The target was the C2 domain of Caenorhabditis elegans 1-phosphatidylinositol 4,5-bisphosphate phosphodiesterase epsilon-1: LLYNKFLPLSKDIAGHSALLLNLTIISGQHVYPNTHYASLYVEIEVIGIHNDCVREKSKVVQRNSVNPIWNHTTQLRIACVDLAFLRIAVCDSGQNGRVVAHRVVPVKCIRPGFRHLPLRTPTNLPI

The starting binder was a 113-residue nanobody: DVQLQASGGGSVQAGGSLRLSCVASQNVSSFFYVGWYRQVPGSQRERVALILDEYTNYAGSVEGRFTISRDNAKNSIYLQMNNLKPEDSAVYYCRARDGGDYWGQGTQVTVSS

The predicted pose of the binder on its target:
Amino acid sequence: LLYNKFLPLSKDIAGHSALLLNLTIISGQHVYPNTHYASLYVEIEVIGIHNDCVREKSKVVQRNSVNPIWNHTTQLRIACVDLAFLRIAVCDSGQNGRVVAHRVVPVKCIRPGFRHLPLRTPTNLPI
Amino acid sequence: DVQLQASGGGSVQAGGSLRLSCVASQNVSSFFYVGWYRQVPGSQRERVALILDEYTNYAGSVEGRFTISRDNAKNSIYLQMNNLKPEDSAVYYCRARDGGDYWGQGTQVTVSS
């Protein structure tokens, strides 16, 4: 489950779309098939122009891979929305941050409000 | 541990075509991110084309002329470059990510007018 809220940045900066994205990663549901007690965190990454690139991590939720609750809130300033992608990765702290599932979405396709983000395995299969 | 080898560069007249190849030492299906970048001496490396999972993205200056693709059977990433212009002259680098971040050694493209 994701909560997001968009605040437009007013921009006379080179005519590009710009965005302030308030993003909360609330929880996961069934994010690690066949495992109930992994300790998971979320990595949030913006992939775009150099100045928009950022990576950050949530807290680790211990021993709950069925329905972990992170409630991680971040503000992401994205100067060039048209070239930006948001990557959400669920990582296993007990396996050196091994990515269990992820999803990439274009930033321009993100809508405000509560969203369910379907994740994929590292081999790009739906979960 | 992961090696990317770029090839296919060369000299061509404006309006011509080239196809760049990047061969990986592991199965390219494991990469969520494959891309091509280019750099002119004295400038920053710029993104030309990118595949992120199911999404494909191009720099505005090359859209409609360049096509990125991958071939999992050949462990290869390609950039088909058509209608080349002198401003496309650069060293082209392939890039891939799976958890790590890997770069090829580059291949020179020179477009003469």

The site lay mostly on the target's strands, where hydrophobic Ile47, Phe85, Val104 and Pro106 sat alongside His102, Glu45 and several arginines. Both chains are numbered sequentially, without an antibody numbering scheme. Nothing was measured at the bench: all structures and binding effects are a model's predictions. Each design was made from the best one so far, called the parent.

The first design combined F32K in CDR1 with R97L in CDR3. Phe32 had rested against the target's Arg87 and His102, while Arg97 formed a salt bridge with target Glu45, close to Arg55 and Arg87. The pair was predicted to diminish binding sharply. The model could not place the nanobody reliably, and neither substitution could be blamed alone.

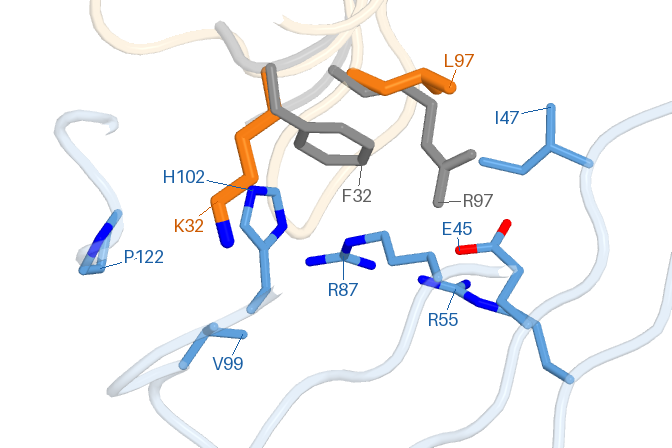
F32K and R97L overlaid on the parent's pose near target Glu45, Arg87 and His102, with old side chains gray, new ones orange and target residues blue. Only one of the repeated predictions is pictured each time, with dashes for its possible hydrogen bonds; a bond that most other predictions lack is treated as absent in the text.

D53N changed a CDR2 aspartate that hydrogen-bonded to the target's His102. It came out behind in the prediction. Asn53 bonded to target Asn124 instead, while the binder's Glu54 lost its salt bridge to Arg120 and Tyr55 its contact with Val104. Switching partners may have displaced the loop.

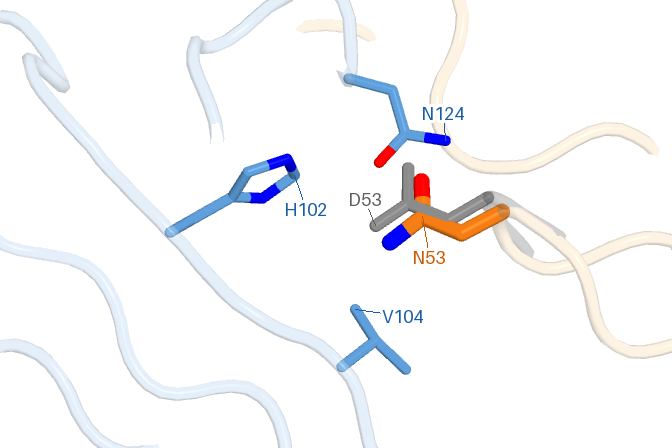
D53N with target His102, Val104 and Asn124.

D53M replaced the same aspartate, and its bond to target His102, with methionine. The modelled interface improved, and this became the parent. Met53 lay against the target's His102, Arg103, Val104, Arg120 and Asn124, suggesting that broad packing by a flexible chain outweighed the lost hydrogen bond.

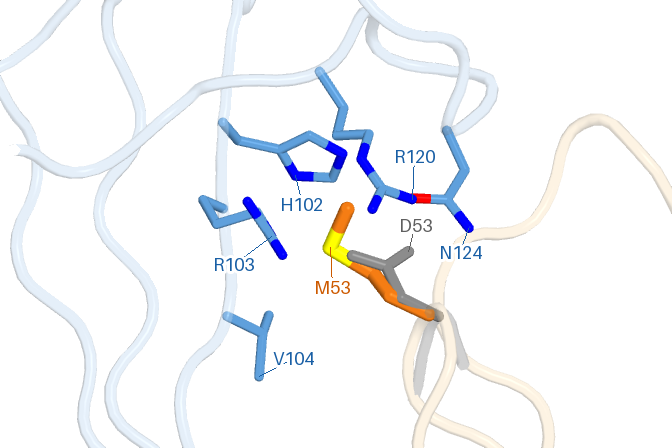
D53M among target His102, Arg103, Val104, Arg120 and Asn124.

F32L exchanged the CDR1 ring touching target Arg87 and His102 for leucine. It was predicted to be severely damaging. Leu32 reached only Arg87, and the binder's Met53 lost touch with target Arg103 and Arg120. A flat aromatic face probably spans arginine and histidine better than a branched chain does.

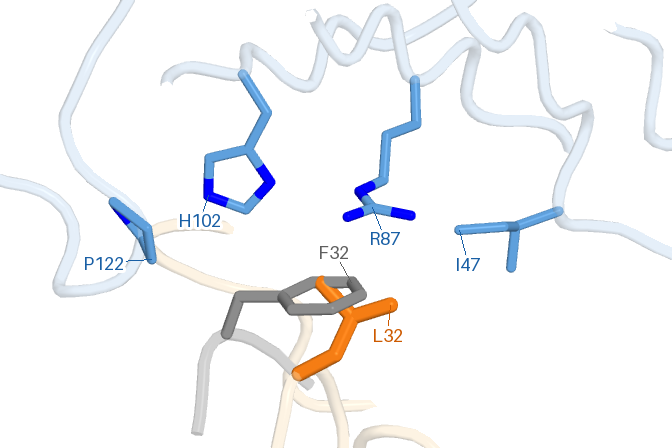
F32L beside target Arg87 and His102.

N57S shortened a CDR2 residue that leaned on the target's Phe85. It was predicted to be tolerated, with no clear gain, so the parent stayed. Serine still met Phe85, which may explain the lack of change.

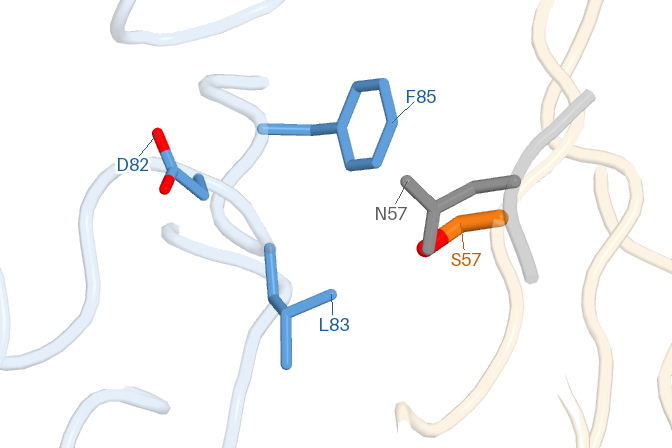
N57S near target Asp82, Leu83 and Phe85.

M53Y put a ring in place of the methionine that contacted target His102, Arg103, Val104, Arg120 and Asn124. The design came out far behind in the prediction. Tyr53 lost both arginine contacts, and the binder's Tyr55 parted from Val104. The rigid ring perhaps could not follow the surface as methionine had.

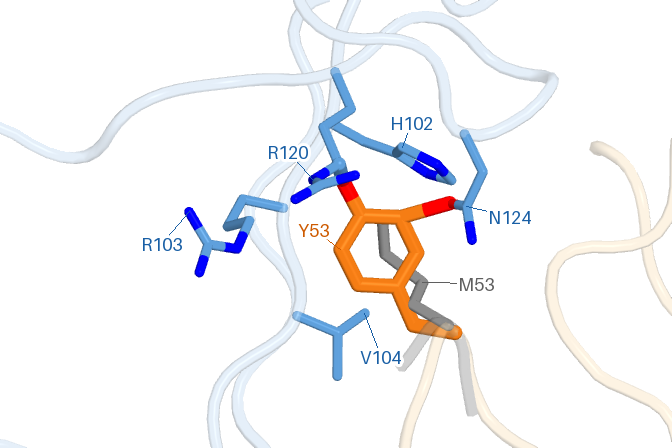
M53Y among target His102, Arg103, Val104, Arg120 and Asn124.

S29Q and L52Q came together. Ser29 in CDR1 had no consistent partner, whereas Leu52 in CDR2 sat on the target's Ile47, Phe85 and Val104. The modelled interface deteriorated greatly, leaving no dependable binding arrangement. A polar amide on that hydrophobic patch is the likelier cause, though neither substitution was tried alone.

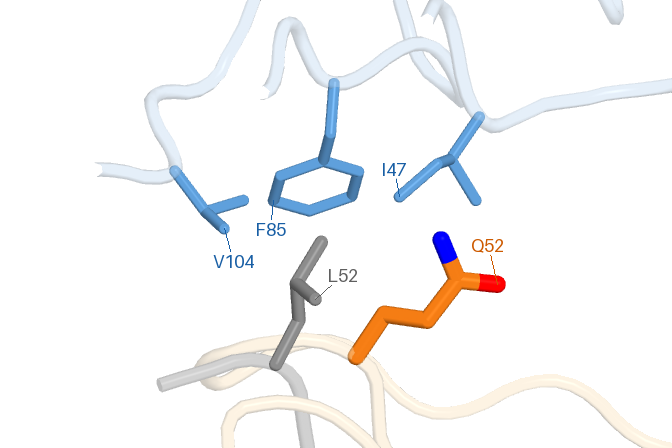
L52Q facing target Ile47, Phe85 and Val104.

The next design paired F32L with M53E, altering the ring on target Arg87 and His102 and the methionine beside Val104 and its neighbours. It was predicted to diminish binding steeply. No trustworthy placement emerged. F32L had already been costly alone, so the glutamate's share is unknown.

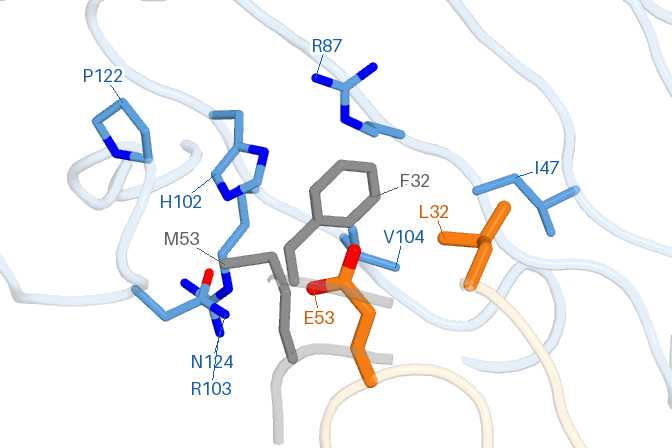
F32L and M53E with target Arg87, His102 and Val104.

D101S removed a CDR3 charge that made no lasting contact with the target. It came out level in the prediction and was not kept. Serine found no partner either, consistent with a position outside the interface.

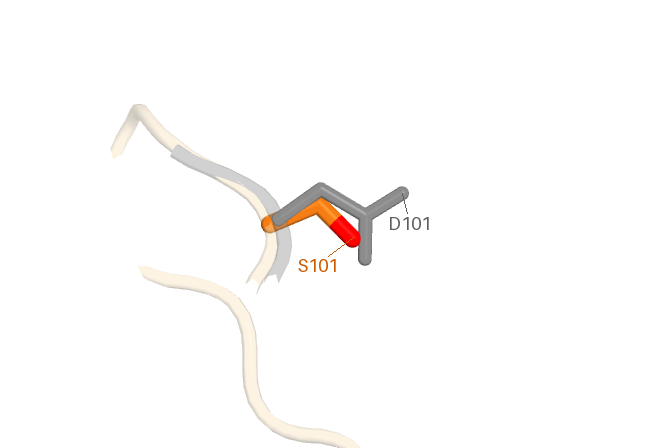
D101S, with no target residue near enough to draw.

Y55F took the hydroxyl off a CDR2 ring lying on target Phe85, Val104 and Pro106. The modelled interface was essentially unchanged, and the parent retained tyrosine. Phenylalanine made the same contacts, so the ring seems to matter more than the hydroxyl.

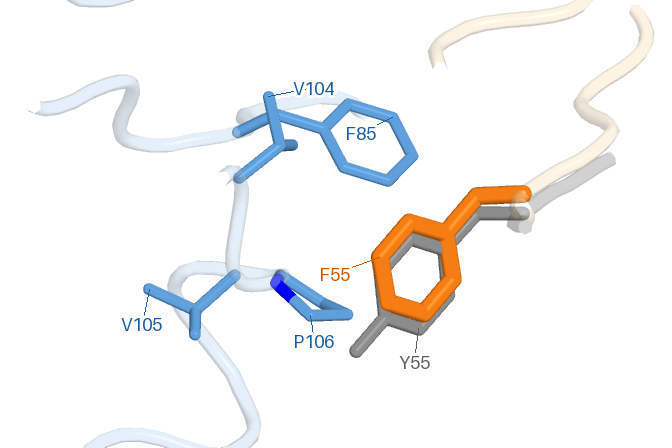
Y55F against target Phe85, Val104 and Pro106.

G99Q added a side chain at a CDR3 glycine with no regular target contact. It was predicted to boost binding and was carried forward. Gln99 nestled against the target's Val99 and hydrogen-bonded to its backbone, probably giving CDR3 an extra anchor on that loop.

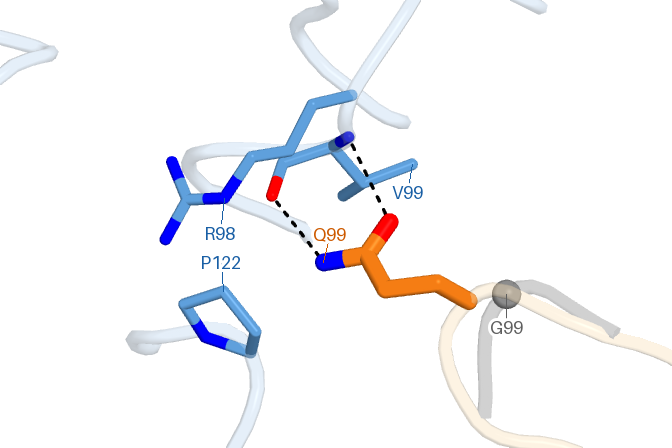
G99Q near target Arg98, Val99 and Pro122.

L52I and M53D changed adjacent CDR2 residues. Leu52 had touched target Ile47, Phe85 and Val104, and Met53 the surface around His102, Arg120 and Asn124. The pair was predicted to be advantageous and gave the new parent. Ile52 kept Phe85 and Val104 but not Ile47, while Asp53 touched Val104 and hydrogen-bonded to His102 and Asn124. The binder's Glu54 lost a salt bridge to target Arg103. Since methionine had earlier beaten aspartate, context seems to matter: isoleucine may have positioned aspartate better, though no design isolated that effect.

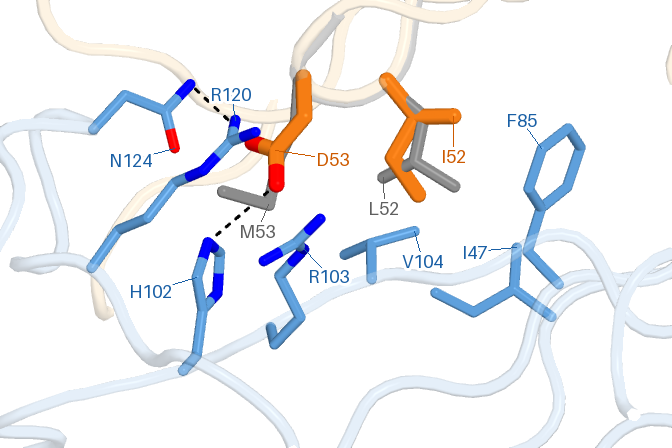
L52I and M53D with target Phe85, His102, Val104 and Asn124.

D101G removed a CDR3 side chain that now grazed the target's Arg55. It was predicted to be tolerated but was not adopted. Glycine made no persistent contact, suggesting that the brush with arginine contributed little.

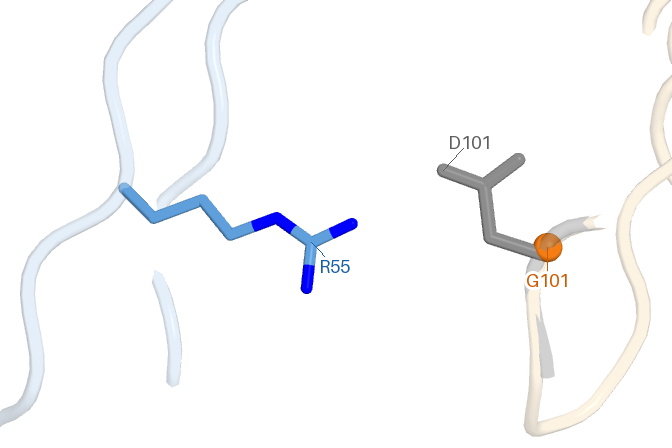
D101G near target Arg55.

N57L replaced an asparagine that by now hydrogen-bonded to the backbone of target Asp82 and touched Leu83 and Phe85. The modelled interface deteriorated. Leucine kept the packing but could not make the bond. The binder's Asp53 also lost its bond to target His102, although Ile52 gained contact with Ile47. Extra hydrophobic contact apparently did not repay the polar losses.

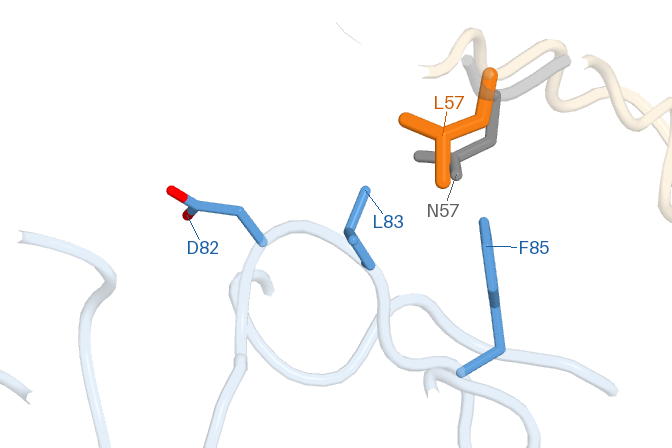
N57L beside target Asp82, Leu83 and Phe85.

Y33L changed a CDR1 tyrosine that only skimmed the target's Ile47. It came out behind in the prediction. Leu33 actually made fuller contact with Ile47, so the contacts do not explain this result.

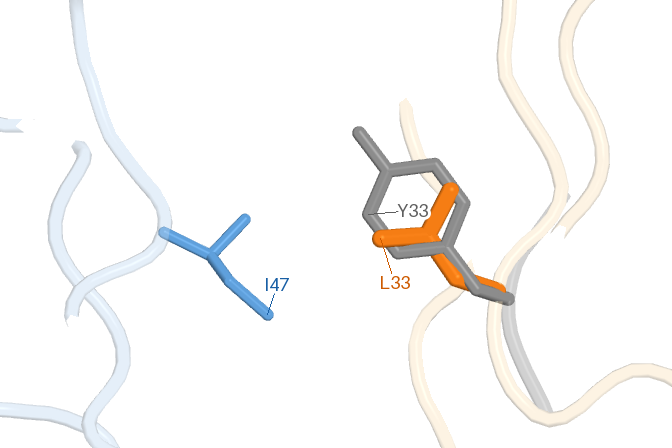
Y33L next to target Ile47.

D53N was then combined with Y55L. Asp53 had bonded to target His102 and Asn124, and Tyr55 had covered Phe85, Val104 and Pro106. The combination was predicted to be damaging. Asn53 touched Val104 and Asn124 without either hydrogen bond, Leu55 missed Val104, and the binder's Glu54 lost its bridge to target Arg120. The losses resembled those of D53N alone, so leucine need not be responsible.

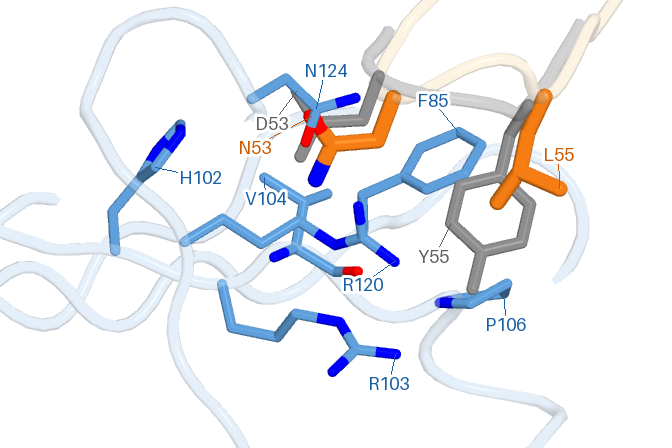
D53N and Y55L with target Phe85, His102, Val104 and Asn124.

D53E and Q99R altered the binder residues hydrogen-bonded to target His102 and Asn124 and to the target's Val99 backbone, respectively. This design was predicted to diminish binding greatly. Glu53 kept the His102 bond and gained a salt bridge to target Arg120, but lost Asn124. Arg99 merely brushed target Gly97 and Val99, and framework Gln44 left target His50. The missing backbone bond may have mattered, but the substitutions cannot be separated.

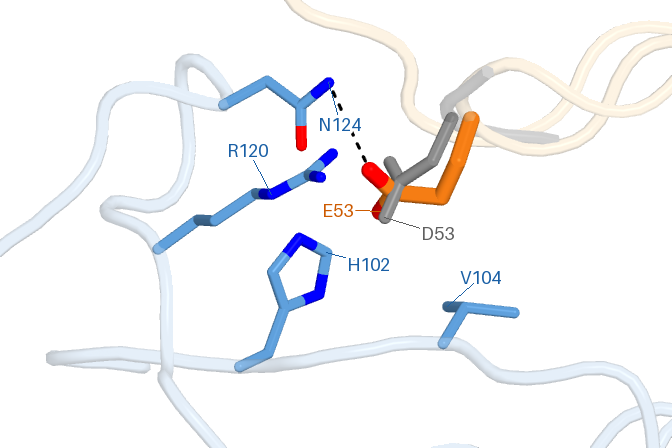
D53E with target His102, Val104, Arg120 and Asn124.

The best design overall came out far ahead of the start in the prediction, with a confidently modelled interface. Because position 53 had returned to aspartate, it differed only by L52I and G99Q: DVQLQASGGGSVQAGGSLRLSCVASQNVSSFFYVGWYRQVPGSQRERVALIIDEYTNYAGSVEGRFTISRDNAKNSIYLQMNNLKPEDSAVYYCRARDQGDYWGQGTQVTVSS

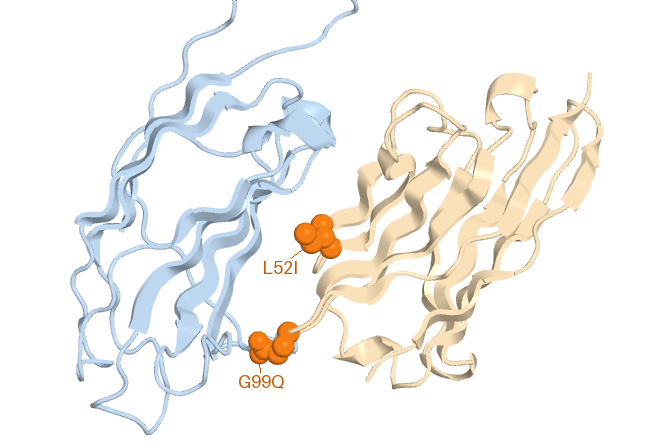
The final complex, with the target pale blue, the binder pale orange and the side chains changed by L52I and G99Q as orange spheres.

The predictions favor a binder whose CDR2 covers the target's Phe85 and Val104, using a branched hydrophobic residue at 52 and a ring at 55, either tyrosine or phenylalanine. Binder position 53 appears to depend on context: methionine did well beside Leu52, and aspartate beside Ile52. In CDR1, they favor aromatic Phe32 against target Arg87 and His102.

Around that core, they favor polar side chains that reach the target's backbone, namely Gln99 and Asn57, though serine was tolerated at 57 in an earlier parent. The best design also kept salt bridges from Glu54 to target Arg120 and from Arg97 to target Glu45, plus a bond from framework Arg47 to the target's Leu83 backbone, none of them tested alone. Binder position 101 mattered little.

The predictions argue against leucine at binder positions 32, 33 and 57, and against asparagine or tyrosine at 53. Glutamine at 52, glutamate at 53 and arginine at 99 also look risky, although each appeared only alongside another substitution.